An acidic helix with greasy side chains right beside it poses an awkward problem: a binder has to cover the hydrocarbon without stranding the neighbouring carboxylates away from water. That was the site here, on coenzyme PQQ synthesis protein D (PqqD) from Fluviicoccus, and the binder was a nanobody. All structures and binding effects were computed with a model, and none was measured.

Target sequence: MTARERLATRDWFPDPAVLQRLAVSETGFIFDPVSGQSFSTGETGVAVLKLARNLAWLDEVIDCLTGEYDAPRGQIERDLQDFAARLKELIK

Starting nanobody: EVQLVESGGGLVQAGESLRLSCAASGSTSGIDWRGWYRQPPGKQREGVAAISRSDSTNYAESVKGRFAISKANAKNTVYLQMNSLRPEDTAVYYCKVVRRLEVYWGQGTQVTVSS

Predicted starting complex, target first:
């Protein structure tokens, strides 16, 4: 069934324009030049940010992660939603 | 690593149809998602349609029922059939593929819909 394909990335993450403005280092340092906020994330978080700001739908992001990381899909979805929620708190 | 060649754009009248094609070449094994984005004049790039390796599809609400995405795996090609075109569909259309956490973009093809 295709219900999952209807979830846009912005249903969980900030708008793509907000994500695109973030300075993302390969070492996991993230800086928002508009709000002045910064934070750190690991290798997976960097990959998530790069996908989320370029992909319009969550199932695209989730499928890419399940292809590259050795974790159950349900865990990836849960961690992704948690990451997105935390990101929204940091860069309102 | 992945090269994308778009074709099929052009100038059409409102209500007409166009079919966009995007052929991928290079390191094409491992492509998870293929799709189309567009950037209307003076606006942000937005998602139009996407199709997965397993034929799952996503569409923007503004194009549902009018546009259809499909692919030909043997040709490494994704298509966008655009029916009932409106002036609001005027944009540069970009092909996108996602391979191994990397996103690749085409150069874009102009679609102009006159009223």
């Amino acid at each position: 069934m295709t219900a999952r394909e209807r979830l846009a990335t912005r249903d969980w993450f900030p708008d793509p324009a907000v994500l695109q403005r973030l300075a993302v280092s390969e070492t996991g340092f993230i800086f928002d030049p508009v709000s002045g906020q910064s934070f750190s994330t690991g290798e997976t978080g960097v990959a998530v940010l790069k996908l989320a700001r370029n992909l319009a739908w969550l199932d695209e992001v989730i499928d890419c992660l399940t292809g590259e990381y050795d974790a159950p899909r349900g865990q990836i979805e849960r961690d992704l939603q948690d990451f997105a929620a935390r990101l929204k708190e940091l860069i309102k | 690593e992945v090269q994308l060649v778009e074709s099929g754009g052009g100038l059409v009248q409102a209500g007409e149809s166009l079919r966009l094609s995007c052929a991928a070449s290079g390191s094409t094994s491992g492509i998870d998602w293929r799709g189309w984005y567009r950037q209307p004049p003076g606006k942000q790039r937005e998602g139009v349609a996407a199709i997965s390796r397993s034929d799952s599809t996503n569409y923007a609400e503004s194009v549902k029922g009018r546009f259809a995405i499909s692919k030909a795996n043997a040709k490494n090609t994704v298509y966008l059939q655009m029916n009932s075109l409106r002036p609001e569909d005027t944009a540069v259309y970009y092909c996108k593929v996602v391979r191994r956490l990397e996103v690749y973009w085409g150069q874009g093809t102009q679609v102009t819909v006159s009223s």

Numbering is sequential along each chain, with no antibody scheme, and substitutions always refer to the binder. Each mutant was built on, and compared with, the best design so far, which I call the reference. At the start, the binder's CDR1 met the target's acidic D59, E60 and D63, its CDR2 lay against target W57, and its CDR3 reached from target N54 to Y69.

N58S/R100L was predicted to be strongly deleterious. Binder N58, in CDR2, had rested against target W57 and hydrogen-bonded to target D59, while R100, in CDR3, had touched target E68. Serine has a shorter reach and leucine offers a carboxylate no polar partner, so either could have contributed. The model could not place this mutant reliably.

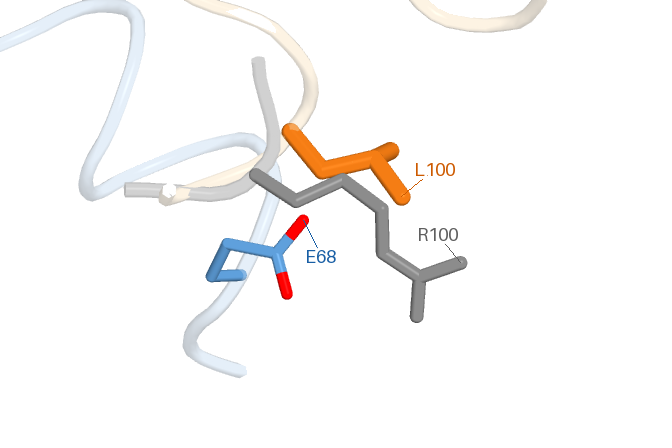
R100L overlaid on the earlier pose near target E68, with the old side chain gray, the new one orange and target residues blue. Here and below, any dashes link polar atoms that lie close in one sampled model; the text follows the consensus of the predictions, so the two can differ.

L101I scored below the reference. This CDR3 leucine had nestled against target C64, E68 and Y69, whereas isoleucine touched target L51 and E68. Binder W105 picked up target N54, but R100 lost its contact with target E68. The two side chains are isomers, so shape probably mattered, with isoleucine branching closer to the backbone.

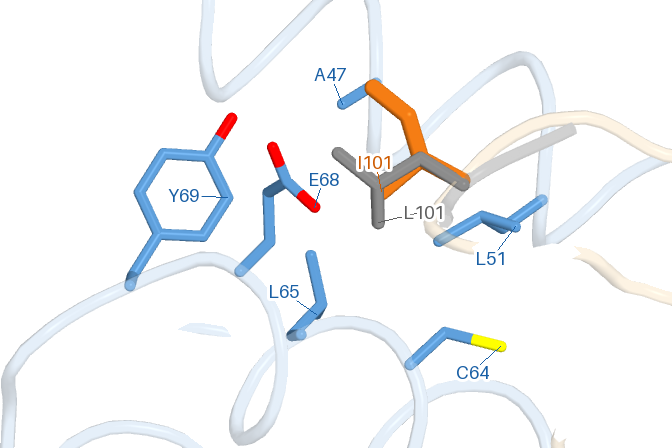
L101I among target A47, L51, C64, L65, E68 and Y69.

S29F/W33E, both in CDR1, gave a large predicted loss. Binder S29 had made no lasting contact, but W33 had covered target D59, E60 and D63, hydrogen-bonding to the last. No dependable pose emerged. A glutamate facing that acidic cluster would be expected to repel it, although the new phenylalanine could not be cleared of blame.

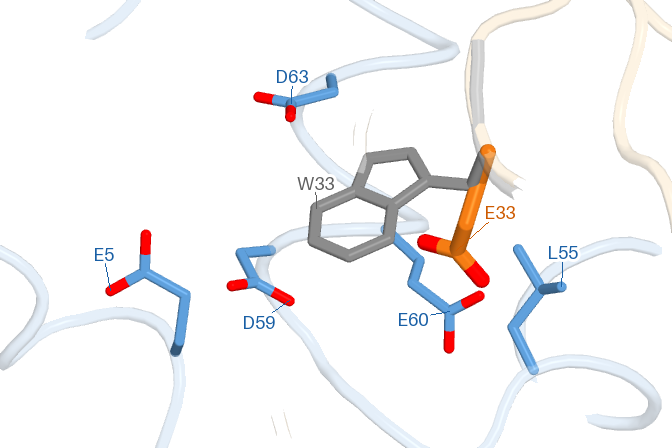
W33E superimposed on the earlier pose, near target D59, E60 and D63.

W33R was also far less likely to bind, by the model. On paper, arginine complements the carboxylates that the tryptophan had covered, yet the model found no convincing complex. Opposite charge was evidently not enough, perhaps because a long, strongly hydrated side chain was hard to accommodate there.

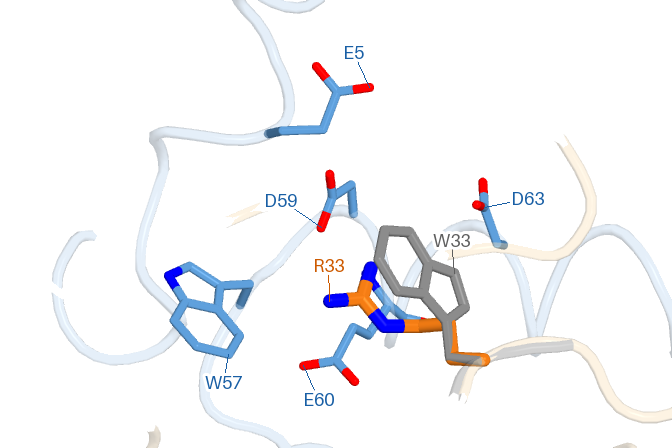
W33R on the earlier pose, with target W57, D59, E60 and D63.

For T57S/L101R, the prediction was a loss. Binder position 57, in CDR2, stayed clear of the target as either residue. Arginine at 101 kept the contact with target E68 but gave up C64 and Y69, which suggests that the leucine's nonpolar packing was worth more than a positive charge near the glutamate.

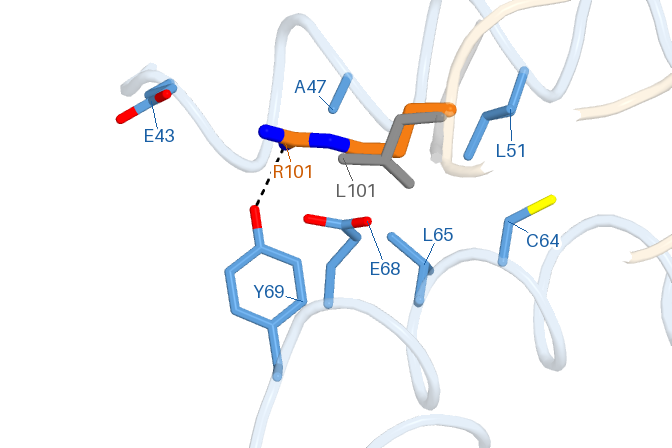
L101R beside target L51, C64, L65, E68 and Y69.

L101T was predicted to be deleterious. Threonine touched target A47, L51 and E68 but missed C64 and Y69, and binder R100 again let go of target E68. The resemblance to isoleucine was telling: both branch at the beta carbon, and neither seemed able to sit where leucine had.

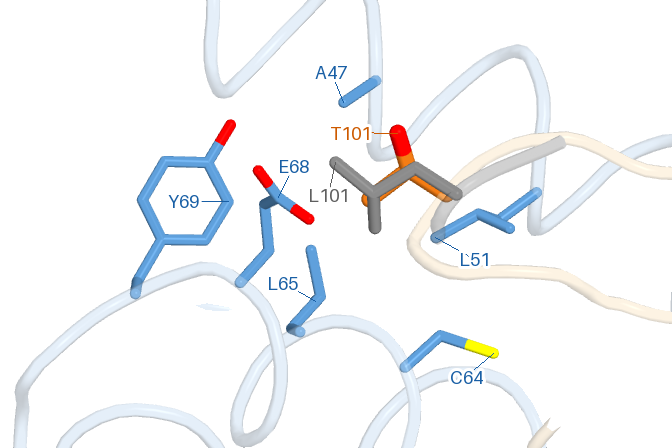
L101T with target A47, L51, C64, E68 and Y69.

D32L/T57S scored far below the reference. Binder D32, in CDR1, had only grazed target C64, and T57 had no stable contact, yet the mutant could not be docked with confidence. The contacts did not explain so large an effect.

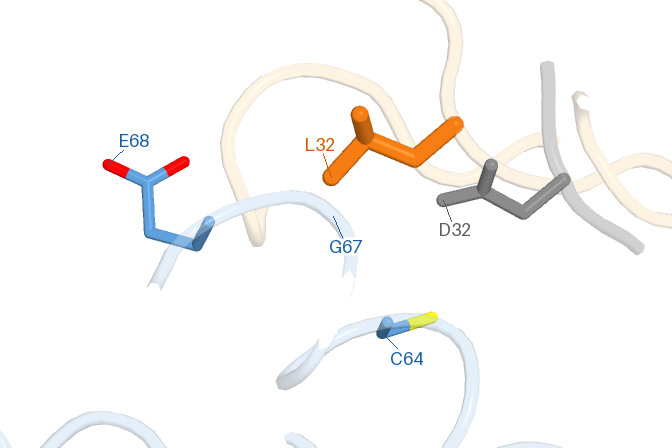
D32L near target C64, G67 and E68.

R100Y/L101M brought a large predicted loss and no reliable pose. It removed the binder's arginine beside target E68 together with the leucine against target C64 and Y69. Methionine is hydrophobic and close to leucine in size, but its effect could not be separated from the tyrosine's.

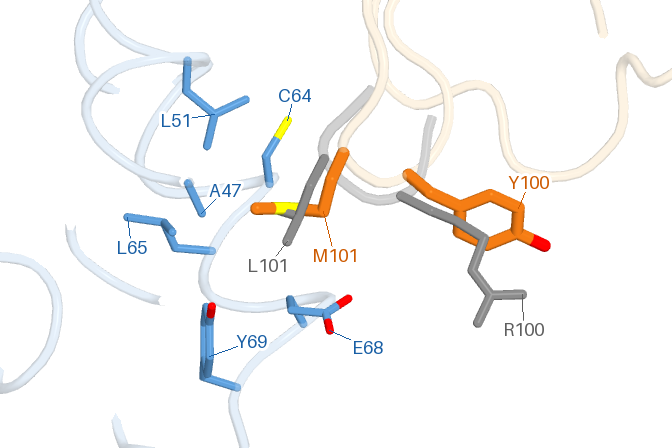
R100Y/L101M with target C64, L65, E68 and Y69.

Y59R was predicted to be neutral. Tyrosine and arginine at this CDR2 position both just brushed target W57, consistent with a peripheral role. Meanwhile the binder's framework Y37 traded a hydrogen bond to the target's N54 backbone for one to target E60. The starting design remained the reference.

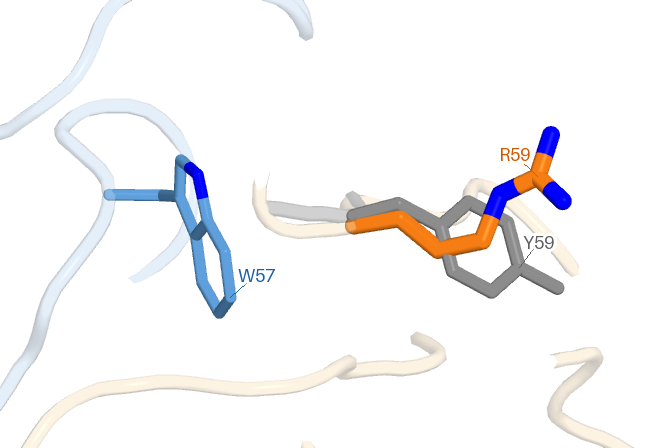
Y59R next to target W57.

By the model, Y59F/L101D was much less likely to bind. With no trustworthy pose, I could only reason from the old contacts. Phenylalanine merely removed a hydroxyl from a residue skimming target W57, whereas aspartate put a negative charge where leucine had touched target C64, E68 and Y69. The aspartate was the likelier cause.

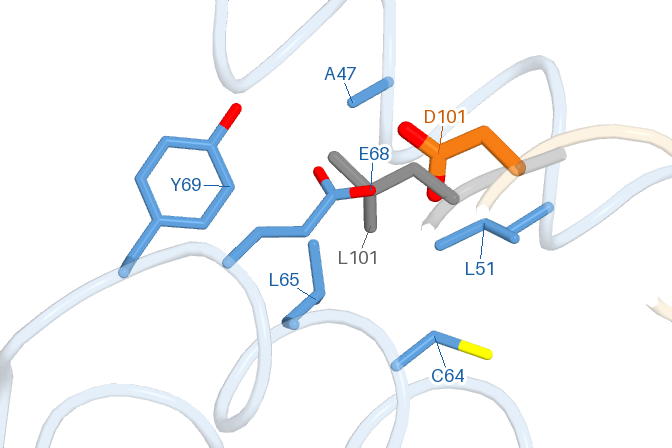
L101D among target L51, C64, L65, E68 and Y69.

R100Y/L101F was predicted to be severely deleterious. Adjacent aromatic rings replaced the CDR3 residues that had met target C64, E68 and Y69, and the model settled on no clear binding mode. Crowding, loss of the positive charge, or both could have been responsible.

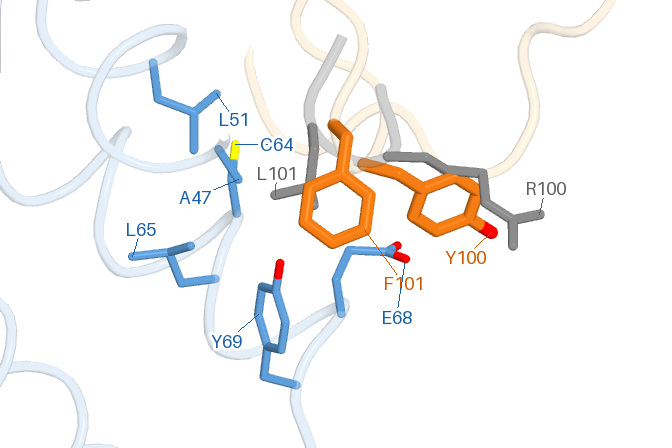
R100Y/L101F laid onto the earlier pose, near target C64, L65, E68 and Y69.

S52N/N58K, both in CDR2, scored above the reference. Lysine at 58 kept the contact with target W57 and turned the hydrogen bond to target D59 into a salt bridge. Asparagine at 52 lightly touched target D63, where serine had made no regular contact, although binder D32 now also lay near that like charge. Lysine plausibly suited its spot because its methylenes can lie along an indole while its amine reaches a carboxylate. Neither substitution was tested alone, and both went into the new reference.

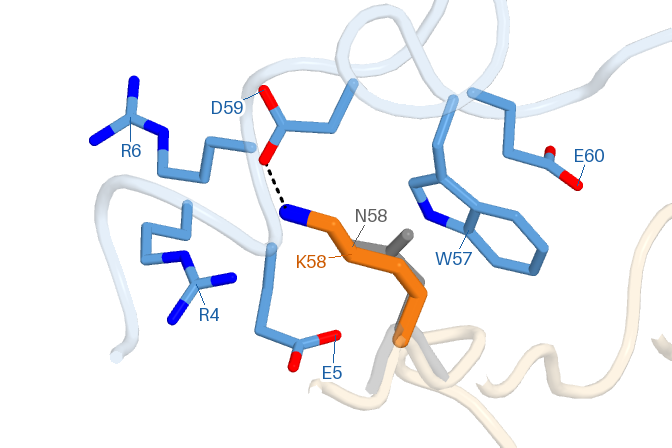
N58K with target W57, D59 and E60.

T57Y/Y59T made no appreciable predicted difference and was not kept. Even as tyrosine, binder position 57 did not engage the target, and threonine at 59 brushed target W57 as tyrosine had. Both positions appeared to lie outside the working part of the interface.

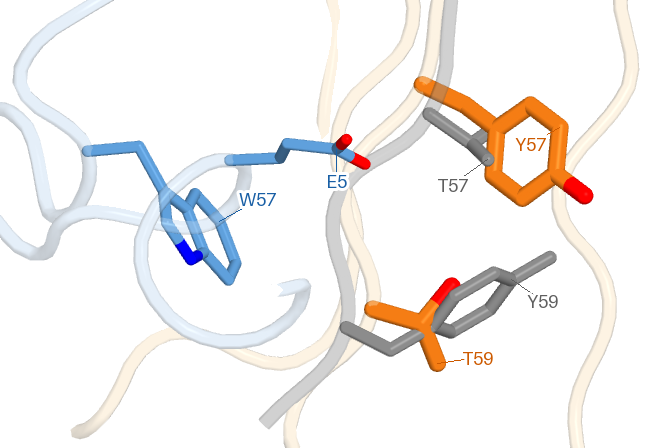
T57Y/Y59T near target E5 and W57.

R100F gave a large predicted loss, with no credible pose. Here the arginine next to target E68 was changed on its own, so this substitution alone accounted for the drop. The leucine and tyrosine mutants at this position had also removed its charge and fared similarly, suggesting that a cation was useful there even though the modelled contact was not a salt bridge.

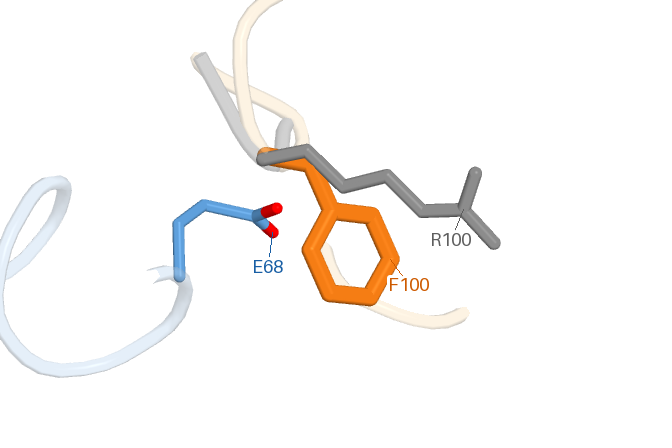
R100F placed on the earlier pose beside target E68.

W33V was predicted to be beneficial. Valine gave up the tryptophan's contacts with target D59 and D63, hydrogen bond included, and sat against target E60 and C64. Around it, binder A50 reached target E60, and binder D32 settled against target C64, exchanging its like-charged neighbour D63 for E68. Binder V103 lost target L55. A compact, uncharged side chain may have let the surfaces fit more snugly, without the burden of a buried charge that glutamate or arginine would bring. This mutant became the reference.

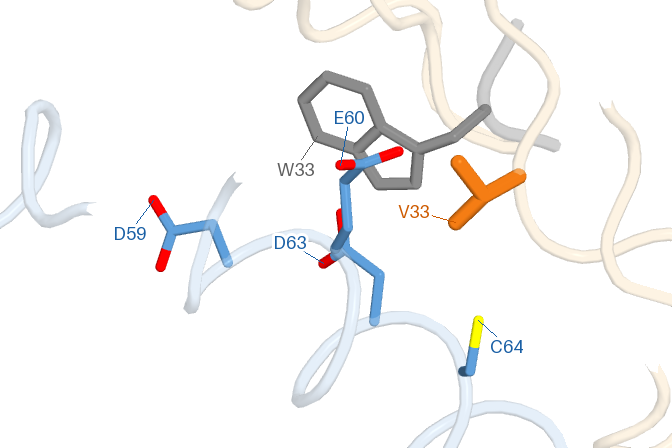
W33V with target D59, E60, D63 and C64.

V33G/V103I scored below that reference. Glycine lost the valine's contacts with target E60 and C64, while isoleucine at 103, in CDR3, added target L51 and L55 to its contact with N54. Binder Y37 lost its hydrogen bond to the target's N54 backbone, and binder L101 lost a contact it had by then made with target A47. Position 33 probably needed some side chain, though the bulkier isoleucine might also have shifted the fit.

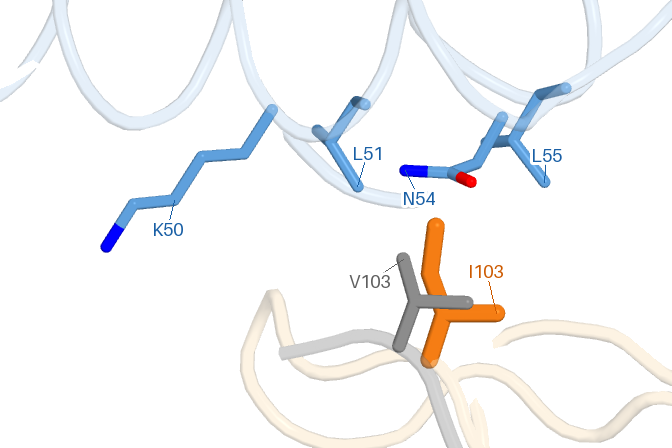
V103I beside target K50, L51, N54 and L55.

Y59A came out neutral in the prediction, leaving the reference unchanged. Alanine was as marginally in touch with target W57 as tyrosine had been, so the ring seemed dispensable.

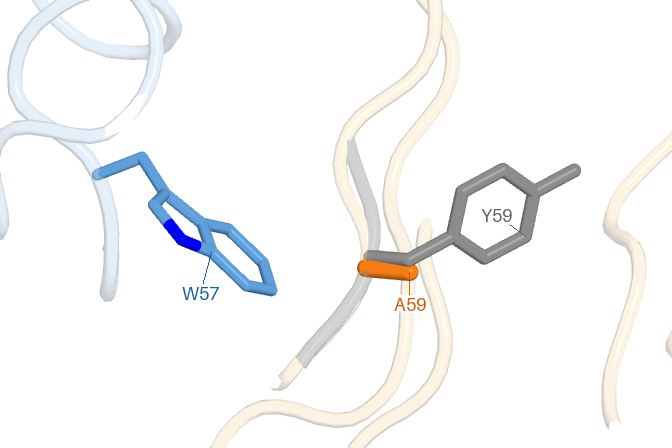
Y59A near target W57.

Y59A/K96A was more likely to bind, by the model. Binder K96, at the base of CDR3, had leaned on target L55 and formed a salt bridge with target E60, and alanine did neither. Instead, binder V98 gained target L51, and the binder's framework E61 formed a salt bridge with target R6. Since Y59A alone had been neutral, K96A was the probable source of the gain. The lysine may have cost more in desolvation or crowding than its ion pair repaid. Both substitutions were kept.

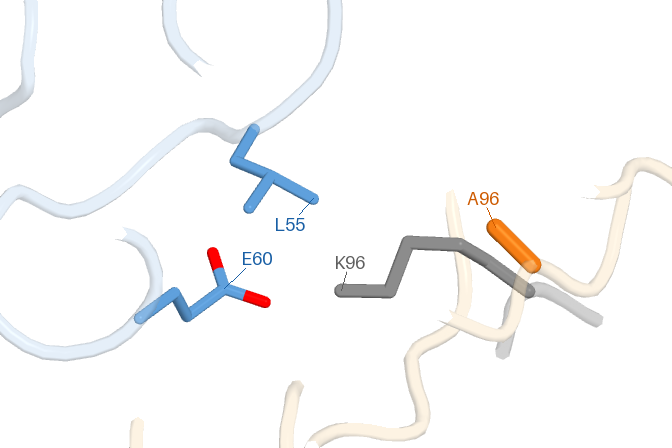
K96A with target L55 and E60.

That mutant was the best design overall. It carried W33V/S52N/N58K/Y59A/K96A and scored far above the start, with a confidently predicted interface.

Final nanobody: EVQLVESGGGLVQAGESLRLSCAASGSTSGIDVRGWYRQPPGKQREGVAAINRSDSTKAAESVKGRFAISKANAKNTVYLQMNSLRPEDTAVYYCAVVRRLEVYWGQGTQVTVSS

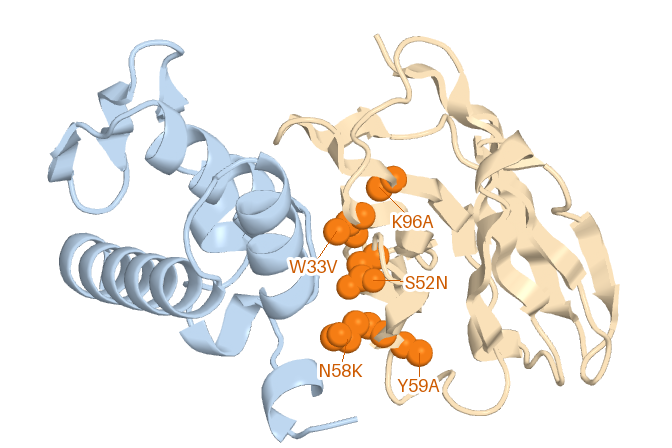
The final complex, with the target pale blue, the binder pale orange and side chains that differ from the start as orange spheres.

For this target, the predictions favored well-fitted nonpolar side chains in the middle of the site. Binder L101 covered target A47, C64, L65, E68 and Y69, V98 met target L51, L55 and C64, and a small V33 fitted against target E60 and C64. Alanine was preferred to lysine at binder position 96, at least alongside A59.

Around that core, they favored arginine at binder position 100 beside target E68, and the pairing of binder K58, against target W57 and D59, with binder N52, which finally hydrogen-bonded to target D63. Binder Y37, R53, E61, E102 and W105 supplied further polar contacts but were never varied. Binder positions 57 and 59 looked tolerant.

The predictions argued against a charge at binder position 33, a hydrophobic replacement at 100, and beta-branched or charged residues at 101. Glycine at 33 and leucine at 32 were also suspect, though tested only in combination. Acidic as the site was, adding a positive charge was no general recipe for better predicted binding.